The target is a PD(D/E)XK endonuclease domain-containing protein from Bdellovibrionota.

Target sequence: MKIESELTLTKVPYKKLSGKAKETYNFQKVSAMLVDYGFATNWLNVDFESADFIAAHFNGVDIIKVQLKSRITISKKYMGKGKDIYICFPLGDSFCLVSHNKLVQYIGKATDWLKSYSWRKNNGYSAAQPSKKLKELLAKHLL

Starting minibinder sequence: MRRYLVTFKIRTEDGDYENSFTVDEEDLPEFLAIVKKHGVKEAAKRFHGGGEDALSITSSVRLVE

Predicted starting complex, target first:
Amino acid sequence: MKIESELTLTKVPYKKLSGKAKETYNFQKVSAMLVDYGFATNWLNVDFESADFIAAHFNGVDIIKVQLKSRITISKKYMGKGKDIYICFPLGDSFCLVSHNKLVQYIGKATDWLKSYSWRKNNGYSAAQPSKKLKELLAKHLL
Amino acid sequence: MRRYLVTFKIRTEDGDYENSFTVDEEDLPEFLAIVKKHGVKEAAKRFHGGGEDALSITSSVRLVE
């Protein structure tokens, strides 16, 4: 029996969320998971070294810059000198968190994506899902 | 310059997926020729990758601008 004065809670499918809402949702999930690994996260409201958020370990030593993506993504703009940026994206029932340099290495080893028109002609590359072979290489980087 | 959005619909054992990428107008004829001569799977391999586990793959093209 419903009471008219109460808020009715109806679930909304993830795919119906706006792009910004999807990003916020994913960040909230990833942030909660990273606490289990000892990391505090801080979303960046301004562009800082191409990162969406920073994850800092309470050990005071491990600090990483993270790009949050809705799917597996690599970009030429992340290929440069200095500290590597980490890419975080949904994979299976969890999230993959892996350095961009390592991700490019796995992609080159498991696929022909780096030989494709898309990678050669564009600044970035993304796909809906990794292949089975690529998922096997990424398994140890699941949160 | 005009760019086209190419979308591959990929059916696999684990589900159906889509990959999309842009192709410059000057390169679209090459894409279409490969589809006609060698099929969508070969075109996907050369132009974007993905679909390595595909049971089937289809493509569509639309103008971005």

Every structure and outcome here reflects a computed prediction of the interface, and none was measured in a lab.

The first design combined p.Arg3His and p.Leu55Glu, in the binder's first and third strands, where neither original residue had a lasting contact with the target. Predicted affinity was higher, and this became the current lead. The new residues also stayed clear of the target, although the binder's Glu52 now rested against target Trp113 and Ser131. The benefit was probably indirect, and it could not be assigned to either mutation alone.

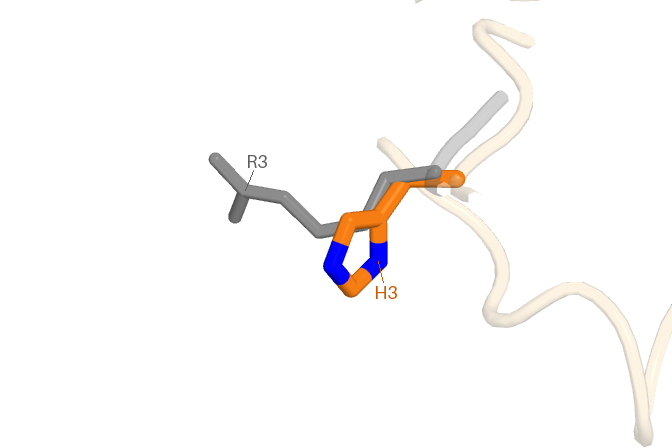
The site of p.Arg3His, with the old side chain in gray and the new one in orange; target residues, blue in close-ups, are too distant to appear here. These views use one predicted model apiece and draw its polar contacts as dashes; a bond that most other predictions lack is treated as absent in the text.

In the binder's second helix, p.Phe47Leu replaced a ring that lay against target Tyr117, at a position whose backbone hydrogen bonded to those of target Tyr117 and Ser118. The result was a large predicted loss. Leucine kept these interactions and added a bond from its backbone to Ser118, so the contacts did not explain the drop. It may have fitted against the tyrosine less well than the larger, flat ring.

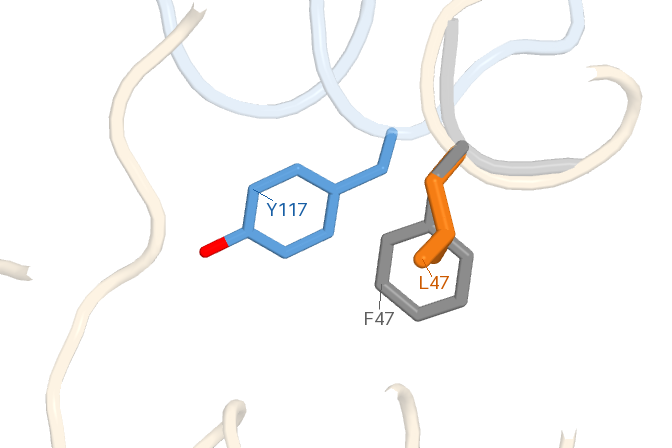
The binder's p.Phe47Leu beside target Tyr117.

Binder Tyr17, in the second strand, leaned on target Ala128 and Gln129. With p.Tyr17Ser, the design was predicted to bind worse than the current lead. Serine only grazed Ala128, and binder Glu52 lost its packing against target Trp113. A salt bridge appeared between binder Asp14 and target Lys135, but apparently could not make up for the surface the ring had covered.

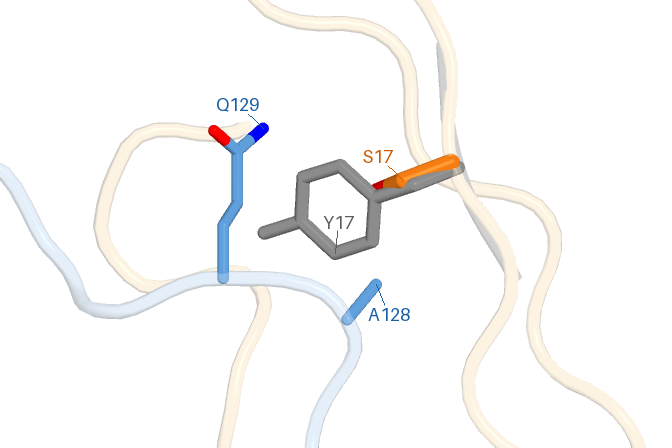
Target Ala128 and Gln129 around p.Tyr17Ser.

Next came p.His48Pro, in the binder's second helix. The histidine side chain sat against target Ser118 and Tyr125 and hydrogen bonded to Ser118 and the backbone of target Ser126, while its own backbone bonded to target Ser116 and Tyr125. Predicted affinity decreased sharply, and the binder could no longer be placed reliably. Proline lacks both a polar ring and a backbone NH, and it strains helices, any of which could have mattered.

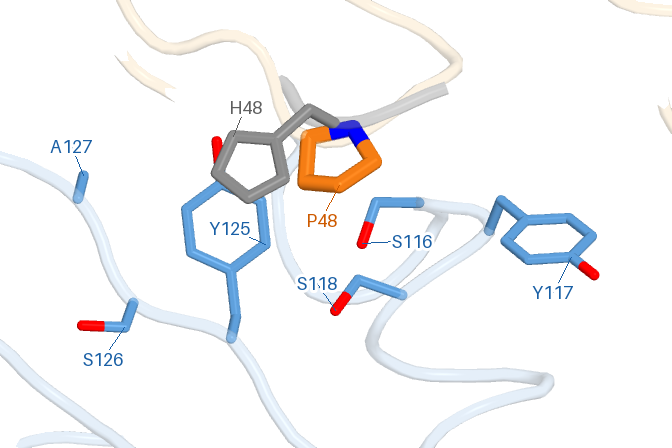
A view of p.His48Pro with target Ser116, Tyr117, Ser118, Tyr125, Ser126 and Ala127.

At the same position, p.His48Trp put a larger aromatic in place of the histidine that linked target Ser118, Tyr125 and Ser126. This design was predicted to bind far worse than the current lead, and no dependable bound arrangement emerged. Aromatic character alone seemed insufficient, perhaps because the site depended on histidine's compact size and the placement of its nitrogens.

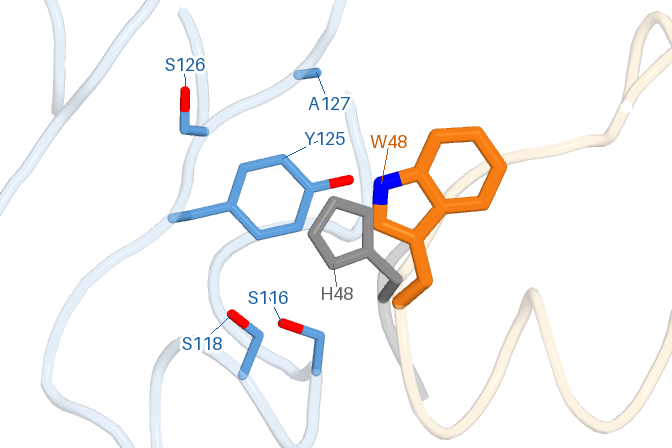
The mutation p.His48Trp among target Ser116, Ser118, Tyr125, Ser126 and Ala127.

Another design paired p.Tyr17Ser with p.Arg46Leu. Binder Tyr17 had covered target Ala128 and Gln129, while Arg46, in the binder's second helix, met target Tyr117 only through a hydrogen bond between backbones. Together the mutations were expected to hurt badly. Ser17 hardly reached Ala128, Leu46 kept the backbone bond, and new hydrogen bonds joined binder Asn19 to target Arg71 and binder Thr22 to target Asn122. The missing ring probably contributed, given its earlier cost, but the contacts did not account for the size of the loss.

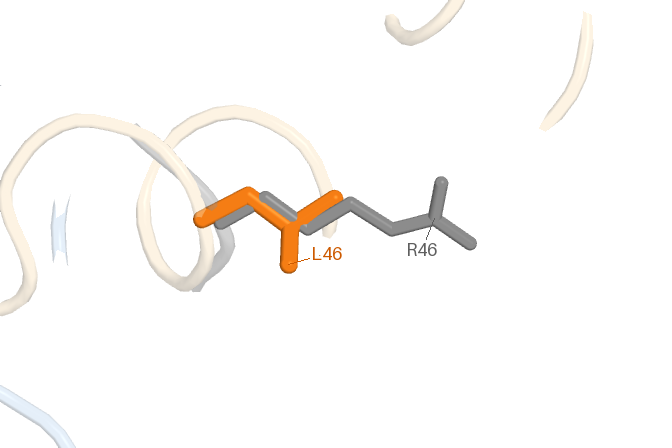
The p.Arg46Leu site in the paired design, with no target residue near enough to draw.

The mutation p.Val23Lys changed a valine in the binder's second strand that nestled against target Tyr117. Predicted affinity was much lower than for the current lead, and the binder's position became uncertain. Valine is compact, nonpolar and well suited to strands, so a long, charged side chain was plausibly a poor substitute beside the tyrosine ring.

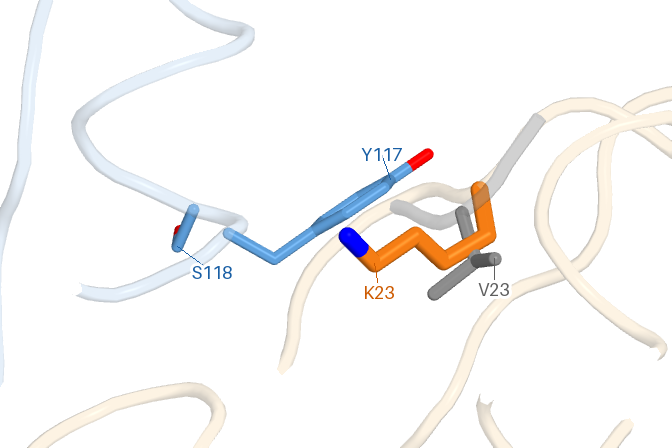
The p.Val23Lys variant laid onto the earlier design's pose, with target Tyr117 and Ser118.

On the same strand, p.Asn19Leu replaced an asparagine that touched target Ala127 and hydrogen bonded to the backbone of target Ala128. A large predicted loss followed, with no trustworthy model of the complex. Leucine is close to asparagine in size but its side chain cannot hydrogen bond, so it may have left a polar backbone group on the target without a partner.

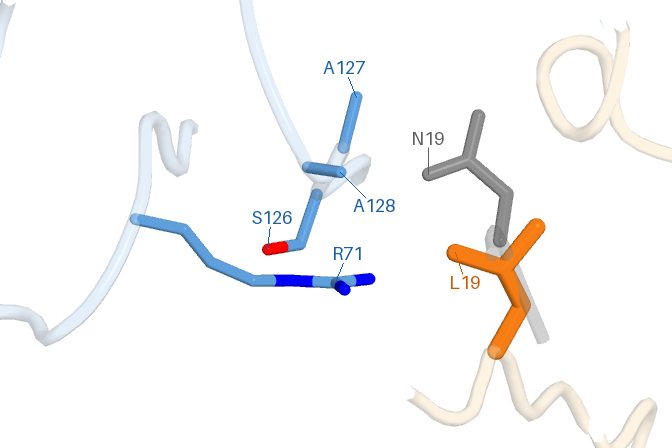
Target Arg71, Ser126, Ala127 and Ala128 near p.Asn19Leu.

Then p.Arg46Leu was tried alone, at the helix position whose backbone bonded to target Tyr117. Predicted affinity increased, and the mutation joined p.Arg3His and p.Leu55Glu in the current lead. The backbone bond remained, binder Thr22 gained hydrogen bonds to target Asn122, and binder His48 gave up its side-chain contacts with target Ser118 while gaining a hydrogen bond to target Tyr125. Binder Phe47 lost its backbone bond to Tyr117. Since the leucine side chain made no target contact, it may have worked by adjusting how the helix settled. Its benefit had not shown alongside p.Tyr17Ser, a reminder that effects need not add up.

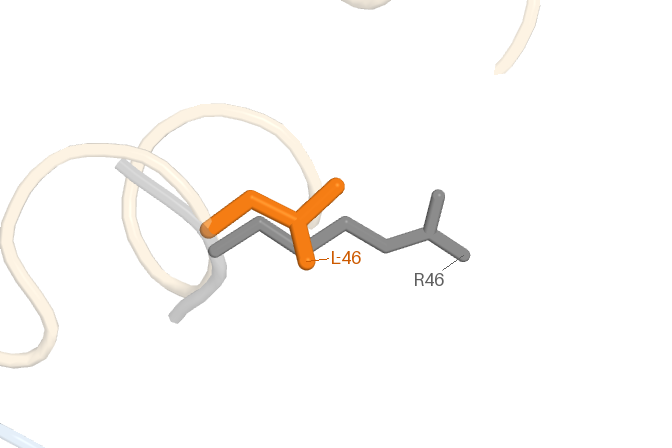
The single mutation p.Arg46Leu, with no target residue within drawing range.

In the new lead, binder Phe47 still lay against target Tyr117 and shared a backbone hydrogen bond with target Ser118. Changing it through p.Phe47Met was expected to hurt. Methionine preserved both contacts and restored the backbone bond to Tyr117, so no missing interaction explained the result. Taken with the leucine variant, this suggested that an aromatic ring suited the tyrosine better than a merely hydrophobic group.

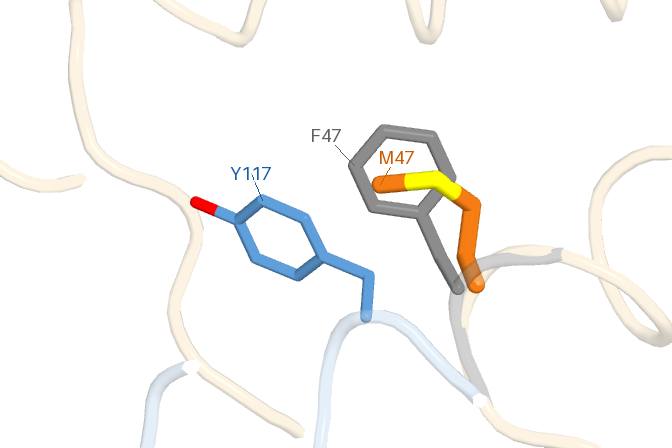
Target Tyr117 next to p.Phe47Met.

With p.Tyr17Phe, the binder ring resting on target Ala128 and Gln129 lost only its hydroxyl. Predicted affinity was essentially unchanged, and the current lead kept its tyrosine. Phenylalanine covered the same residues, and binder Glu52 gained packing against target Trp113. Set beside the serine variant, this pointed to the ring as the useful part of Tyr17.

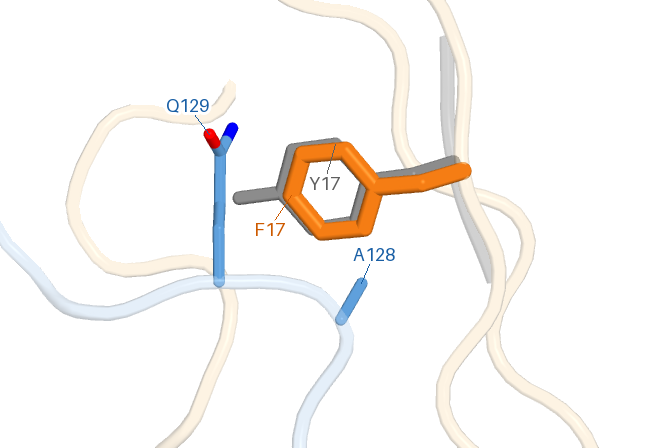
A close view of p.Tyr17Phe with target Ala128 and Gln129.

The following design, p.Val23Ala, trimmed the binder valine that contacted target Tyr117. It was predicted to bind much worse. Alanine made no consistent contact, the binder shifted, and binder Phe21 and Thr22 lost their hold on target Ser118 and Asn122, respectively. As with lysine, the likely problem was the loss of a well-sized nonpolar group that helped seat the strand.

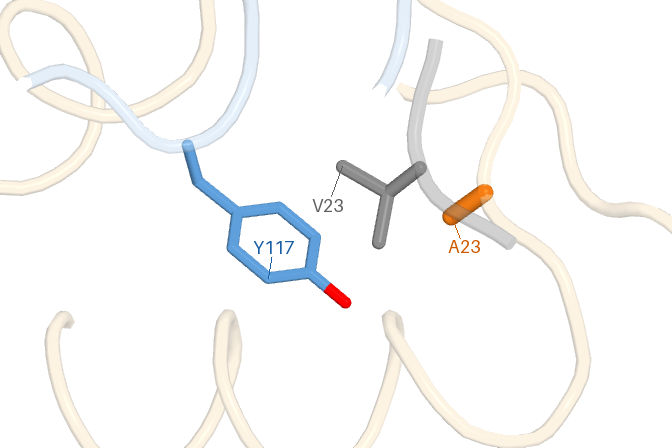
The binder's p.Val23Ala shown with target Tyr117.

In a binder loop, p.Glu52Leu replaced a glutamate that only brushed target Thr111, Trp113 and Ser131 in the current lead. Predicted affinity decreased steeply, leaving no convincing placement for the binder. Such light contacts did not readily explain this. Glutamate had hydrogen bonded to Trp113 in the starting design, so that ability, or a preference for polarity in the loop, may have mattered.

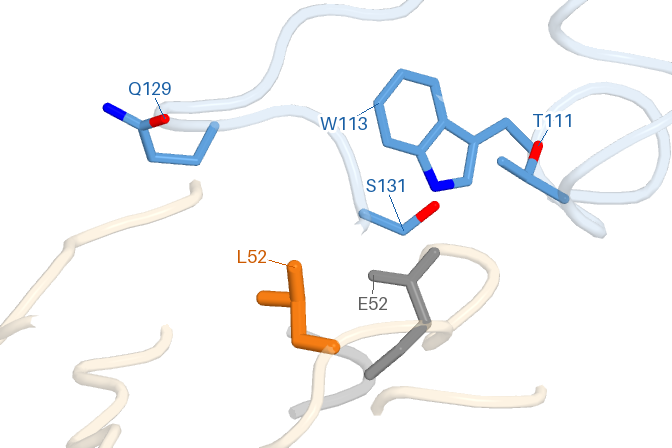
Target Thr111, Trp113, Gln129 and Ser131 surrounding p.Glu52Leu.

The mutations p.Tyr17Leu and p.Phe21His came together in the binder's second strand, where Tyr17 had lain on target Ala128 and Gln129, and Phe21 on target Tyr117 and Ser118. The pair gave a large predicted loss, and the complex was too uncertain to read contacts from. Removing the ring at 17, adding polarity at 21, or both could have been responsible.

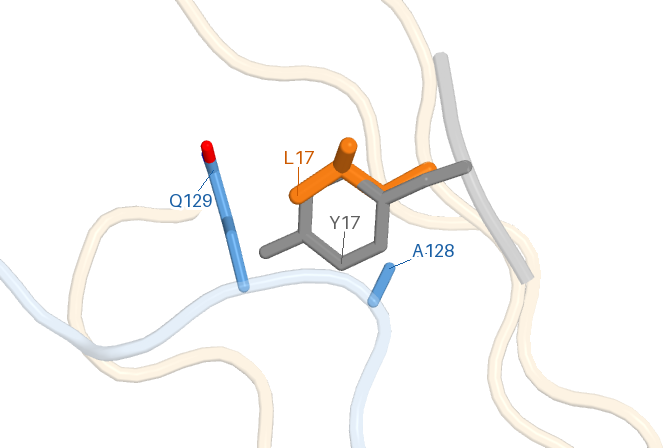
The p.Tyr17Leu site of the paired design, with target Ala128 and Gln129.

Binder His48 now sat against target Tyr125 and Ala127, with side-chain hydrogen bonds to Tyr125 and the target's Ser126 backbone, and backbone bonds to target Ser116 and Tyr125. After p.His48Tyr, predicted affinity was far lower. Tyrosine retained only the packing and backbone bond with Tyr125. Binder Asn19 and Phe47 gained hydrogen bonds, but binder Glu18, Leu46 and Gly49 lost theirs to target Arg71, Tyr117 and Trp113, respectively. Like proline and tryptophan, tyrosine presumably could not reproduce histidine's bonding geometry.

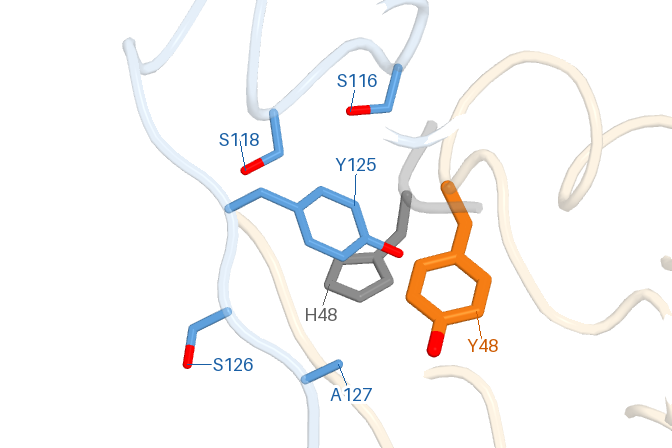
A view of p.His48Tyr amid target Ser116, Ser118, Tyr125, Ser126 and Ala127.

The mutation p.Phe21Val put a smaller, branched side chain in place of the binder ring touching target Tyr117 and Ser118. This was a predicted gain, and it was carried into the current lead. Valine reached both residues, while binder Thr22 lost its side-chain hydrogen bond to target Asn122. The contacts offered no clear explanation, though valine's preference for strands may have helped while keeping the patch nonpolar.

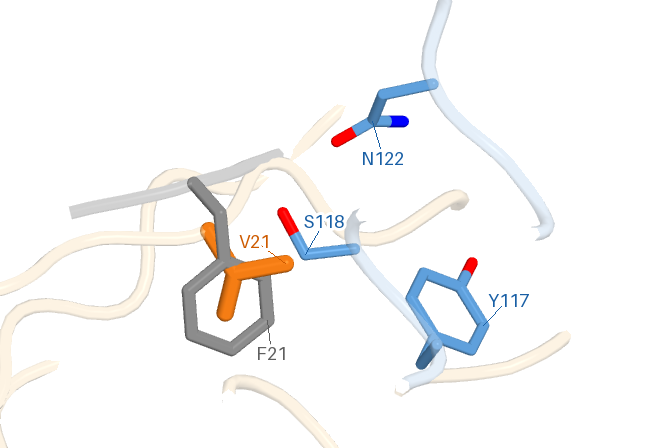
Target Tyr117, Ser118 and Asn122 around p.Phe21Val.

Back in the binder's second helix, p.Leu46Val altered a residue that met target Tyr117 only through its backbone. The design was predicted to bind about as well as the current lead, so leucine stayed. Valine made the same bond, consistent with a position where the exact nonpolar shape mattered little.

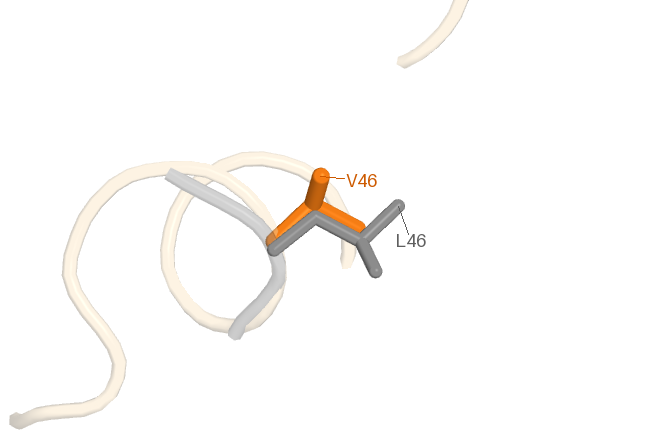
The site of p.Leu46Val, with no target residue close enough to show.

The best design overall carried p.Arg3His, p.Phe21Val, p.Arg46Leu and p.Leu55Glu. It was predicted to bind far better than the starting minibinder, and its interface was modelled with confidence.

Final sequence: MRHYLVTFKIRTEDGDYENSVTVDEEDLPEFLAIVKKHGVKEAAKLFHGGGEDAESITSSVRLVE

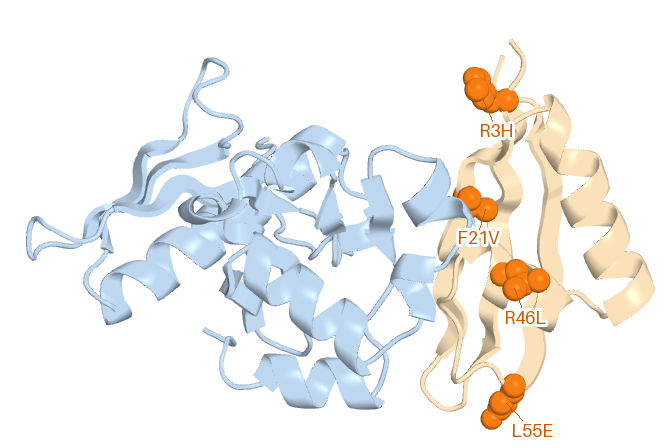
The whole final complex, with the target in pale blue, the binder in pale orange and the side chains that differ from the start as orange spheres.

For this target, the predictions favored a binder that surrounded target Tyr117 with nonpolar side chains of particular shapes: valine at binder positions 21 and 23, and phenylalanine at 47. Binder Asp27 and the backbones of Asp24 and Leu46 added hydrogen bonds to that residue, although the aspartates were never varied. Along the target's stretch from Tyr125 to Gln129, the preferred binder residues were histidine at 48, a hydrogen-bonding asparagine at 19, and either tyrosine or phenylalanine at 17. Glutamate was favored at binder position 52, where it hydrogen bonded to target Trp113 in the final model, and leucine or valine served at 46.

The predictions argued against replacing binder His48, even with a larger aromatic, against putting leucine at the polar positions 19 and 52, against shrinking or charging Val23, and against removing the rings at 17 and 47. They favored keeping those anchors intact while adjusting the residues around them.